Shaping a nanobody against the FKBP-type domain of trigger factor

The surface this nanobody covers lies on the FKBP-type PPIase domain of Trichlorobacter lovleyi trigger factor. It combines a hydrophobic patch of phenylalanines and leucines with neighbouring loops and a polar stretch of strand. All structures and outcomes here come from computational prediction, with nothing measured in the laboratory.

Target sequence: GMVLTVDFSFAVPGYPEEETSGKDASVEVGNGRLLPGLEEGLIGMALGETKDITVTMPDDNPNKELAGKPGVFTVTLKEIKKKELP

Starting nanobody: EVQLVESGGRLVRTGGSLRLSCAASGYTSSNYDMGWFRQAPGKEREVVAAIHWLIGAEWYADSVKGRFTISRDNAKNTVYLQMNSLKPEDTAVYYCARVRQSKDDRYTPEEADYWGQGTQVTVSS

Computed backbone of the complex, before any changes:
């Protein structure tokens, strides 16, 4: 799979305490570990692009009040790498 | 309340492998990450690896990159640390922690609000 370096922010409208973000985060695409919808939104992004990706929060979210709510990622793609082997 | 229970620490030989587990329970929010820290005798506790609870983004200390892998199993609410190519320098008590999102992209013990009790990993020559 591919490993992306991204900056992101995340919000659930109406739930300000659930906001989070990350800088220079490493994200692997193609291993099935990303939220449904997030992986699809990342596929095809260009280097330097900033994109809003909306997902439906899963039923197994630690905060159960969020199940089924829209979660909005704002993602900036900084780097694309093929997964490195030691 | 959040409870973290580590397991899996034991004695292994140099070059060996070991997997640590951290079972988490209690209410949580999206404003945190999960991390593994370690403390060797006479040293300060240091971050080893961290994983974002929502998107699964991973961070590793330079000393373990390529050898250790952090992962999460949502169904079991469990975080793992797979440790390969172990060295005597990896000998430490390993702690699981819940960590608030770092504003400067570093994970330090000061950002952790819940800790497990620790599990001893000993790597012999």
């Amino acid at each position: 799979g591919m490993v992306l370096t991204v900056d992101f922010s995340f919000a659930v409208p109406g739930y300000p305490e659930e906001e989070t973000s990350g800088k220079d985060a490493s994200v692997e695409v193609g291993n099935g570990r990303l939220l449904p919808g997030l992986e699809e939104g990342l596929i095809g992004m260009a280097l330097g692009e900033t994109k809003d990706i909306t997902v439906t929060m899963p039923d197994d979210n630690p905060n159960k009040e969020l199940a089924g709510k829209p979660g909005v990622f704002t993602v900036t793609l900084k780097e694309i790498k093929k997964k490195e082997l030691p | 309340e959040v409870q973290l229970v580590e397991s899996g620490g034991r004695l292994v030989r140099t070059g060996g492998s070991l997997r640590l587990s951290c079972a988490a329970s209690g209410y949580t929010s999206s404003n945190y990450d999960m991390g593994w820290f370690r403390q060797a005798p006479g040293k300060e506790r240091e971050v080893v690896a961290a994983i974002h609870w929502l998107i699964g983004a991973e961070w590793y200390a330079d000393s373990v990159k390529g050898r250790f892998t952090i992962s999460r199993d949502n169904a079991k609410n469990t975080v793992y640390l797979q440790m390969n190519s172990l060295k005597p320098e990896d000998t430490a008590v390993y702690y699981c922690a819940r960590v608030r999102q770092s504003k400067d992209d570093r994970y330090t013990p000061e950002e952790a609000d819940y800790w497990g009790q620790g599990t001893q990993v000993t790597v012999s020559s």

Numbering runs sequentially along each chain, without an antibody scheme. At the start, the binder's CDR2 loop sets His52, Leu54 and Ile55 against the hydrophobic patch, while Ser30 in CDR1 and Gln101 in CDR3 supply hydrogen bonds. Each variant is built on, and compared with, the baseline, meaning the best design so far.

What happens with glycine in place of the binder's Ile55 and methionine in place of Gln101? The modelled interaction gets weaker. Ile55 rests against target Phe8, Leu38 and Phe73, and Gln101 hydrogen-bonds to target Thr20 and the Ser21 backbone. The variant cannot be placed reliably, but glycine lacks a side chain and methionine lacks an amide, so both sites may suffer.

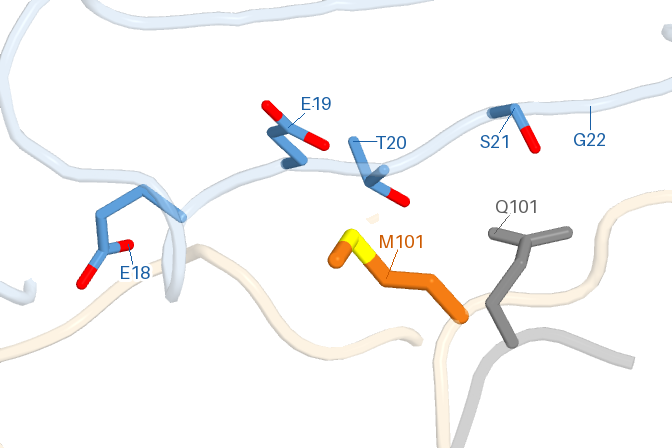
Methionine (orange) in place of binder Gln101 (gray), laid onto the earlier pose, with target Glu18 to Gly22 in blue. In every panel, a dashed line is a polar contact in that particular model; a bond that most other predictions lack is treated as absent in the text.

How does the binder fare with valine in place of Ala57, tyrosine in place of Gln101 and glycine in place of Pro109? Predicted binding is reduced. Ala57 only grazes target Ala25 to Val27, and Pro109 in CDR3 has no lasting contact. Losing the Gln101 hydrogen bonds is a possible cause, though the new pose is too uncertain to tell.

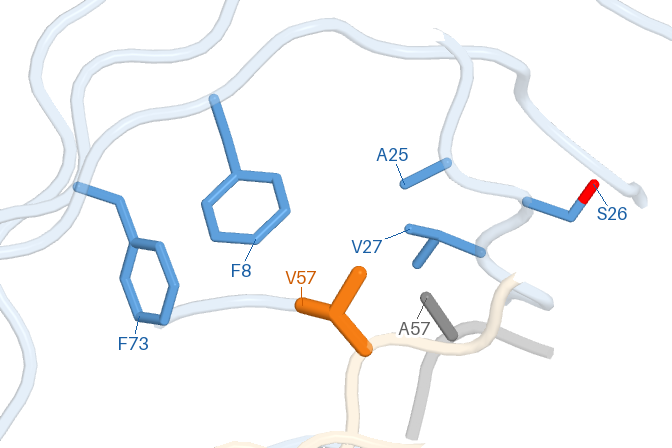
Valine in place of binder Ala57, near target Phe8, Ser26 and Val27.

What about methionine in place of Leu54 and asparagine in place of Ala57, both in CDR2? The pair is predicted to be deleterious. Leu54 nestles against target Phe10, Leu35 and Phe73, where flexible methionine may fit less well than branched leucine. No dependable pose emerges to check this.

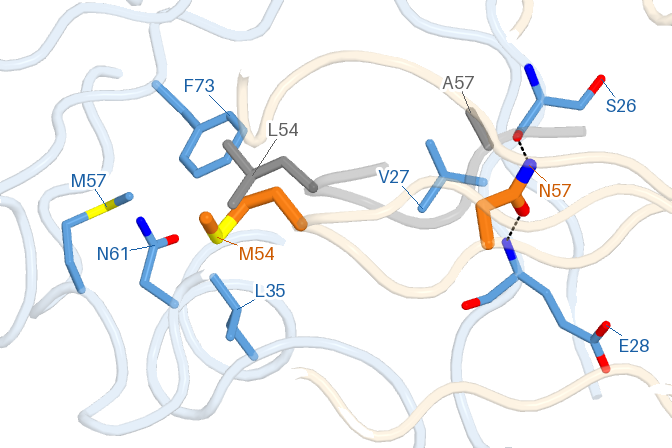
Methionine and asparagine in place of binder Leu54 and Ala57, with target Ser26, Leu35 and Phe73.

What follows from serine in place of binder Ile55 and glycine in place of Asp105? Predicted binding is greatly improved, and this variant becomes the baseline. Asp105 in CDR3 sits near target Asp24, so removing its negative charge plausibly relieves repulsion. Ser55 retains only target Phe73 of isoleucine's three partners, but binder His52 gains target Thr20 and binder Leu54 gains target Pro58. The binder's Gln101 trades its bond to target Thr20 for one to the Lys23 backbone. Neither substitution can be credited alone.

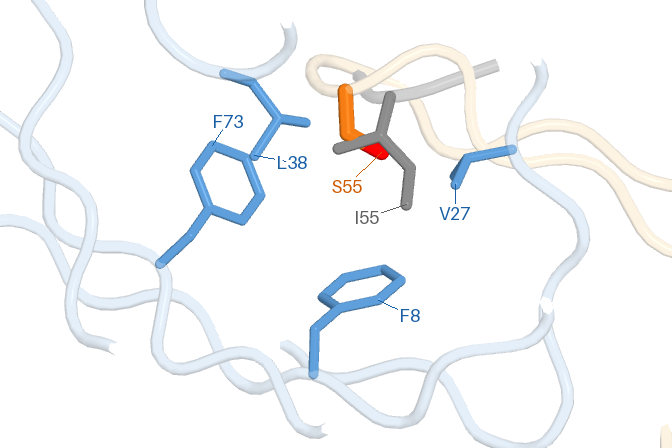
Serine in place of binder Ile55, with target Phe8, Val27, Leu38 and Phe73.

How do serine in place of binder Asn31 and tyrosine in place of Trp59 compare? They are expected to reduce affinity sharply. Asn31 in CDR1 bonds to the backbone of target Glu17 and leans on Glu18, whereas the shorter serine merely brushes Glu18. Tyrosine loses tryptophan's faint contact with target Lys23 and Asp24. A new bond from binder His52 to target Thr20 apparently cannot compensate.

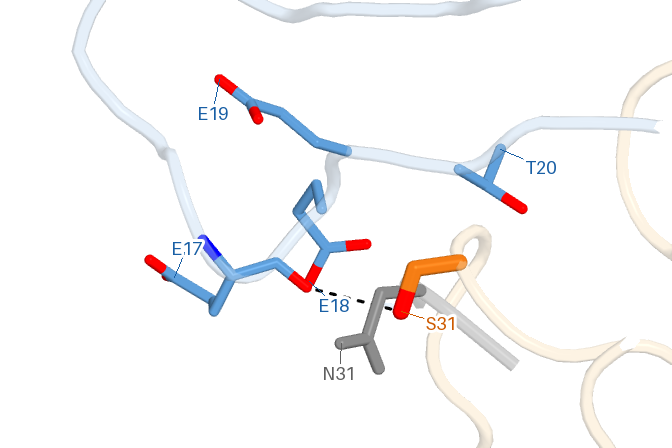
Serine in place of binder Asn31, beside target Glu17 to Thr20.

What if the binder has asparagine in place of Asp33, valine in place of Thr108 and alanine in place of Asp113? The modelled interaction gets much weaker. None of these CDR1 and CDR3 positions holds a steady contact before or after. Binder His52 switches from packing against target Thr20 to hydrogen-bonding with it, which hardly explains such a drop.

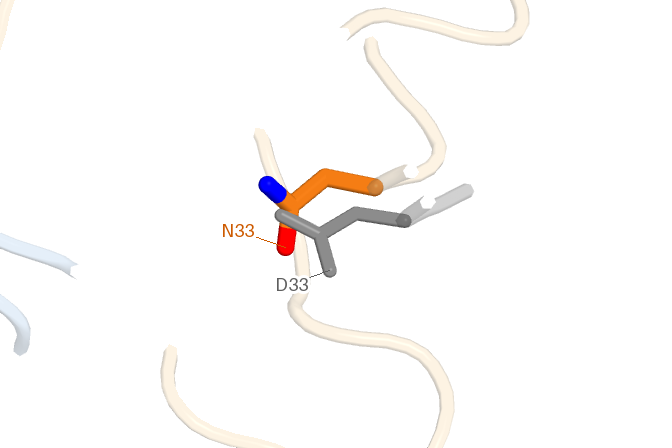
Asparagine in place of binder Asp33, with no target residue close enough to draw.

And with asparagine in place of binder Asp33, leucine in place of Gln101 and tyrosine in place of Glu111? This set is predicted to be very harmful. Leucine stays against target Gly22 but loses glutamine's bond to the Lys23 backbone, while the other two positions make no stable contact. The pose shifts, and binder Gly105 bonds to that backbone instead. Binder Asn31 exchanges its bond to target Glu17 for contact with Pro62.

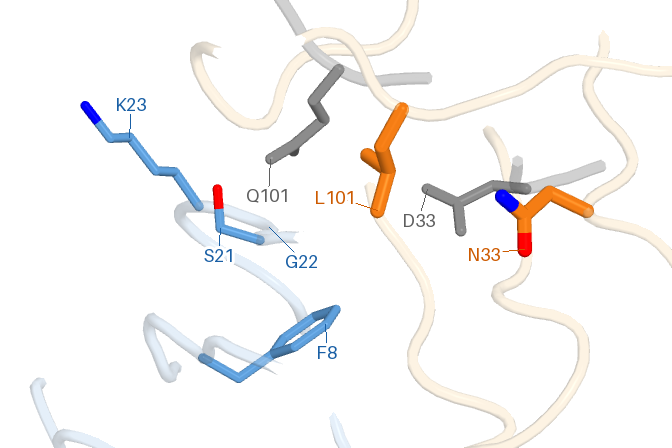
Leucine and asparagine in place of binder Gln101 and Asp33, with target Phe8 and Ser21 to Lys23.

What do phenylalanine in place of binder Ser30 and aspartate in place of Leu54 do? Predicted binding is greatly reduced, with no trustworthy pose. In the baseline, Ser30 hydrogen-bonds to target Glu18, and Leu54 lies among target Phe10, Leu35, Met57, Pro58 and Phe73. Burying a charge there is probably costly, and phenylalanine lacks serine's hydroxyl.

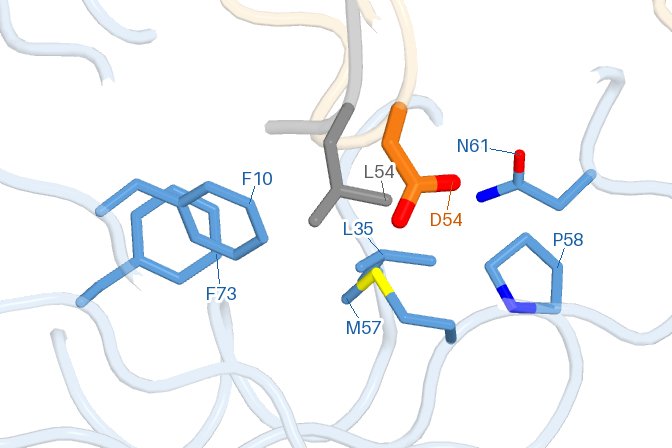
Aspartate in place of binder Leu54, among target Phe10, Leu35, Met57 and Phe73.

How does the binder respond to alanine in place of Thr28, threonine in place of Ser29 and asparagine in place of Ser55? The combination is predicted to be strongly deleterious. The two original CDR1 residues only skim the target, while Ser55 meets target Phe73. A larger polar group may suit that ring poorly, but the variant's placement is unresolved.

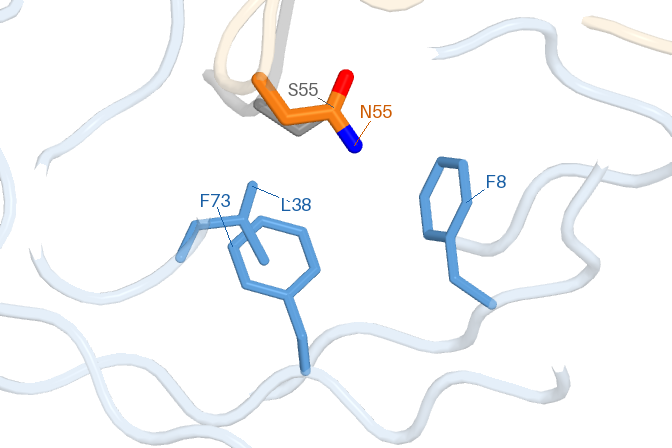
Asparagine in place of binder Ser55, with target Phe8, Leu38 and Phe73.

What comes of asparagine in place of binder Ser29 and tyrosine in place of both Trp59 and Asp104? The modelled interaction weakens considerably. All three positions touch the target only lightly, before and after. Binder Asn31 loses its bond to the target's Glu17 backbone, which may contribute, but the contacts otherwise explain little.

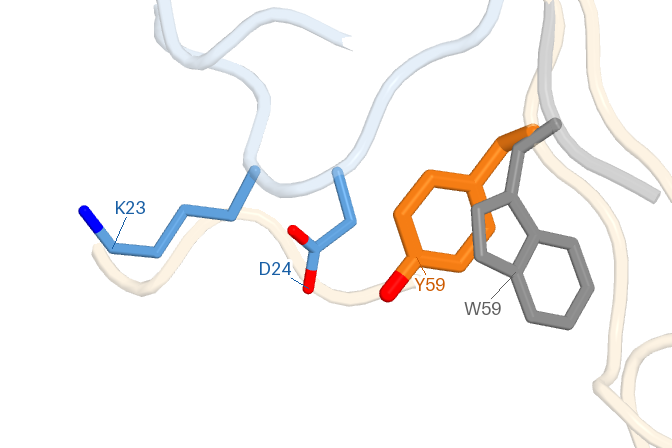
Tyrosine in place of binder Trp59, beside target Lys23 and Asp24.

What is the effect of asparagine in place of binder Asp33, leucine in place of Gln101 and alanine in place of Asp113? Together they are expected to enhance affinity, and all three enter the baseline. Asn33 now bonds to the backbone of target Ser21, Leu101 lies along target Ser21, Gly22 and Lys23, and Ala113 has no steady partner. Binder Ser29 gains a bond to target Glu18. Binder Asn31 reaches target Phe10 and moves its bond from the Glu17 backbone to that of Glu18. Each substitution also occurs in an earlier variant predicted to be far weaker, so the benefit appears to depend on the combination.

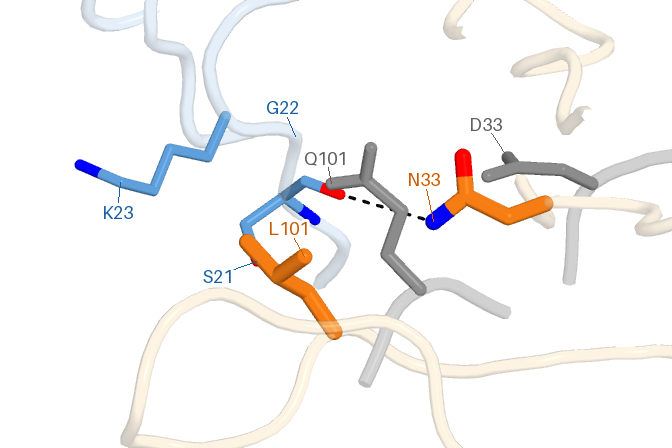
Leucine and asparagine in place of binder Gln101 and Asp33, with target Ser21, Gly22 and Lys23.

What about arginine in place of binder Asn31, tyrosine in place of Leu54 and phenylalanine in place of Ser55? Predicted binding falls steeply. Phe55 reaches target Phe8, Leu38, Phe73 and Val75, but Tyr54 gives up target Leu35, Met57 and Pro58, and Arg31 loses the bonds to target Glu18 and Thr20. The pose shifts, breaking further CDR1 bonds. These losses seem to outweigh a new salt bridge from binder Arg100 to target Glu19.

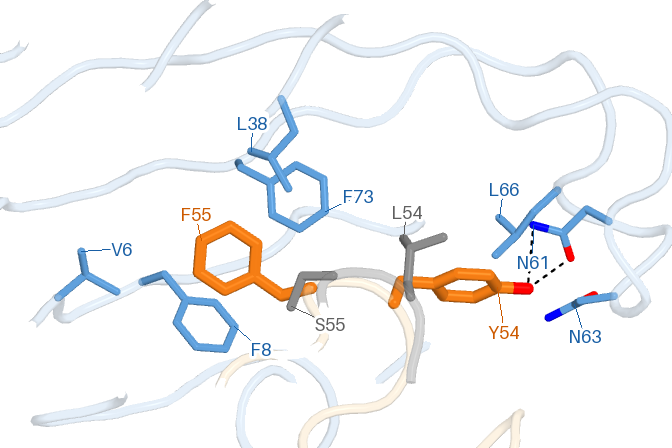
Tyrosine and phenylalanine in place of binder Leu54 and Ser55, with target Phe8, Leu38, Leu66 and Phe73.

How does the binder do with glycine in place of Asn31 and alanine in place of Gly56? The pair is predicted to be highly harmful. Gly31 loses asparagine's hold on target Phe10, Glu18 and Thr20, while Ala56 only grazes target Arg33 and Leu34. The binder moves, and its Ser29, Ser30 and Asn33 lose hydrogen bonds, suggesting that Asn31 helps seat CDR1.

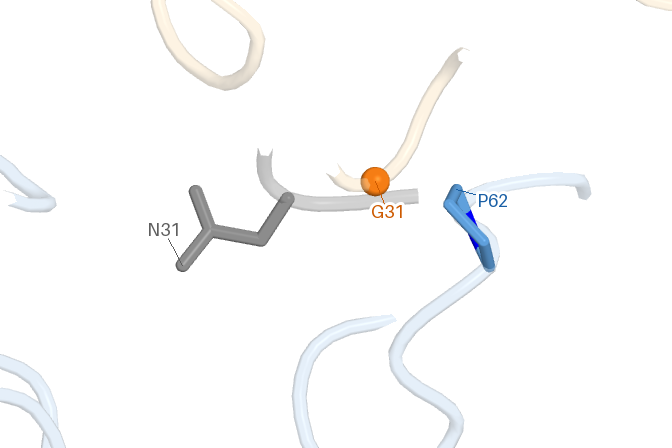
Glycine in place of binder Asn31 near target Pro62, with the old binder laid onto the new pose.

What happens with valine in place of binder Ser29 and tryptophan in place of Ser55? A large loss of affinity is expected, and no convincing pose is found. Valine cannot reproduce the hydrogen bond to target Glu18 through its side chain, and tryptophan may be too bulky for serine's spot beside target Phe73.

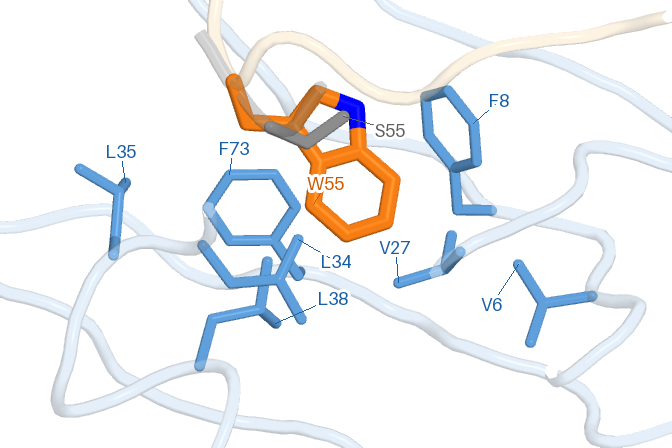
Tryptophan in place of binder Ser55, among target Phe8, Leu35, Leu38 and Phe73.

What if the binder carries serine in place of Trp53, asparagine in place of Ser102 and valine in place of Thr108? The set is predicted to be beneficial and joins the baseline. None of these positions has a stable target contact in either design, although Trp53 touches target Asn61 and Pro62 in the starting nanobody. Binder Ser30 gains packing against target Asn61, perhaps through a loop adjustment, but the cause remains unclear.

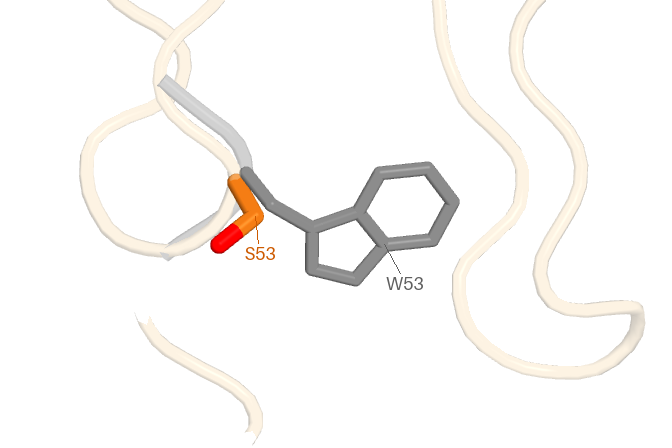
Serine in place of binder Trp53, with no target residue near enough to show.

How do serine in place of binder Tyr32, glutamine in place of Trp59 and asparagine in place of Leu101 fare? The modelled interaction gets far weaker. Gln59 bonds to the target's Lys23 backbone and Asn101 to target Ser21, replacing packing along Ser21 to Asp24. Ser32 loses a light touch on target Thr20. The pose shifts and CDR1 sheds bonds to target Glu18 and Asn61, so the new polar contacts seem a poor trade.

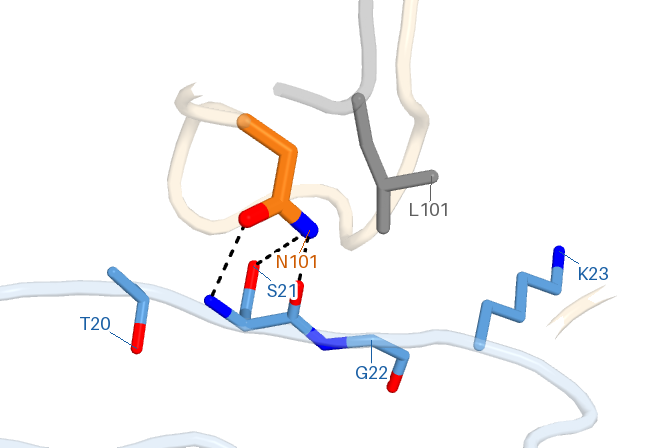
Asparagine in place of binder Leu101, beside target Thr20 to Lys23.

What results from glutamine in place of binder Thr28, lysine in place of Tyr32 and threonine in place of Ser55? Predicted binding is much reduced. Thr28 and Tyr32 make only marginal contacts, and threonine's extra methyl group might crowd target Phe73. Without a reliable pose, that remains a guess.

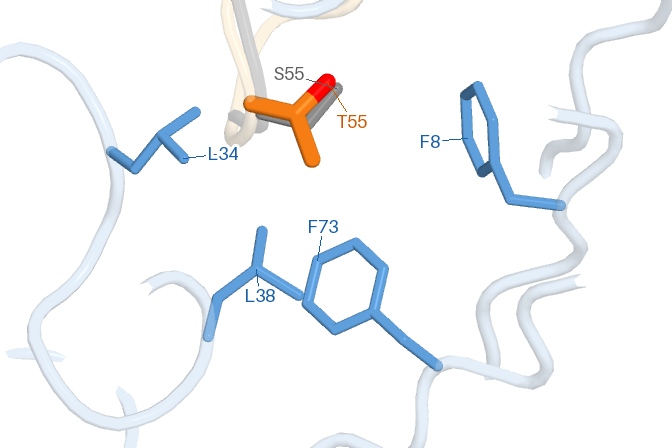
Threonine in place of binder Ser55, with target Phe8, Leu34, Leu38 and Phe73.

What about tryptophan in place of binder Asn31 and histidine in place of both Leu101 and Tyr107? These are predicted to be severely deleterious. Trp31 rests on target Pro62, abandoning Phe10, Glu18 and Thr20. His101 bonds to target Ser21 but loses leucine's cover of Gly22 and Lys23, and His107 loses a faint contact with that strand. In the shifted pose, binder Ser30 and Asn33 also lose hydrogen bonds.

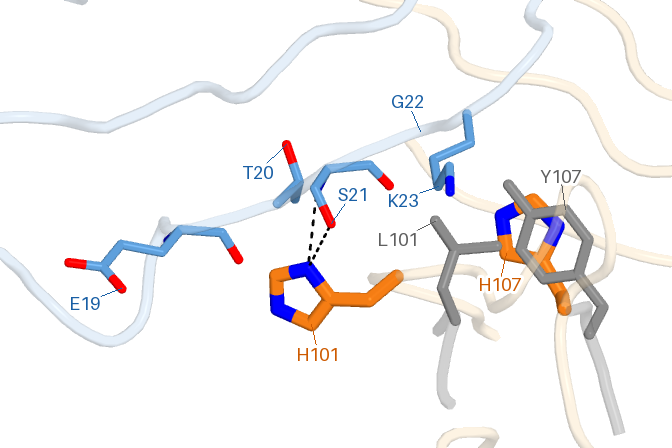
Histidine in place of binder Leu101 and Tyr107, with target Glu19 to Lys23.

The best design overall carries Asn33, Ser53, Ser55, Leu101, Asn102, Gly105, Val108 and Ala113. Its predicted binding is greatly improved over the start, and its interface is modelled with confidence.

Final nanobody: EVQLVESGGRLVRTGGSLRLSCAASGYTSSNYNMGWFRQAPGKEREVVAAIHSLSGAEWYADSVKGRFTISRDNAKNTVYLQMNSLKPEDTAVYYCARVRLNKDGRYVPEEAAYWGQGTQVTVSS

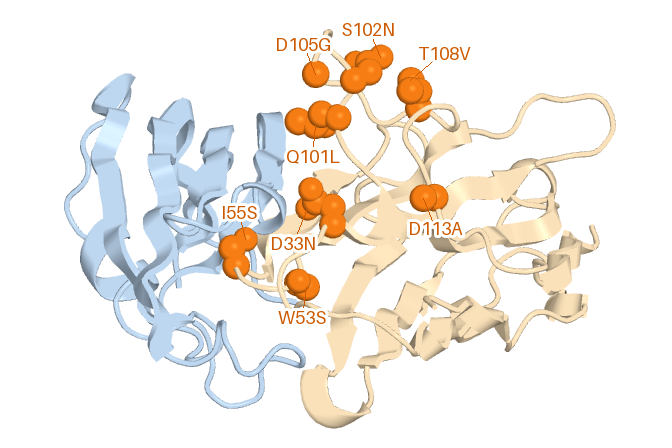
The final complex, with the target pale blue, the binder pale orange and side chains that differ from the start as orange spheres.

The predictions favor a binder whose CDR2 covers the hydrophobic patch, with leucine at 54 against target Phe10, Leu35, Met57 and Pro58, histidine at 52 against target Phe8, Thr20 and Phe73, and a small serine at 55. Alongside, binder Ala57 meets target Phe8, Glu58 pairs backbones with target Ser26, and Trp59 rests on target Asp24. In CDR1 they favor compact hydrogen-bonding residues, with Ser29, Ser30, Asn31 and Asn33 together engaging target Glu18, Thr20, Ser21 and Asn61. In CDR3 they favor leucine at 101 along target Ser21 to Lys23, when accompanied by binder Asn33 and Ala113.

The predictions argue against a negative charge near target Asp24, replacing binder Asn31, Leu54 or Trp59, enlarging Ser55, and exchanging Leu101 for a polar side chain. Because every variant combines substitutions, each of these preferences is an inference.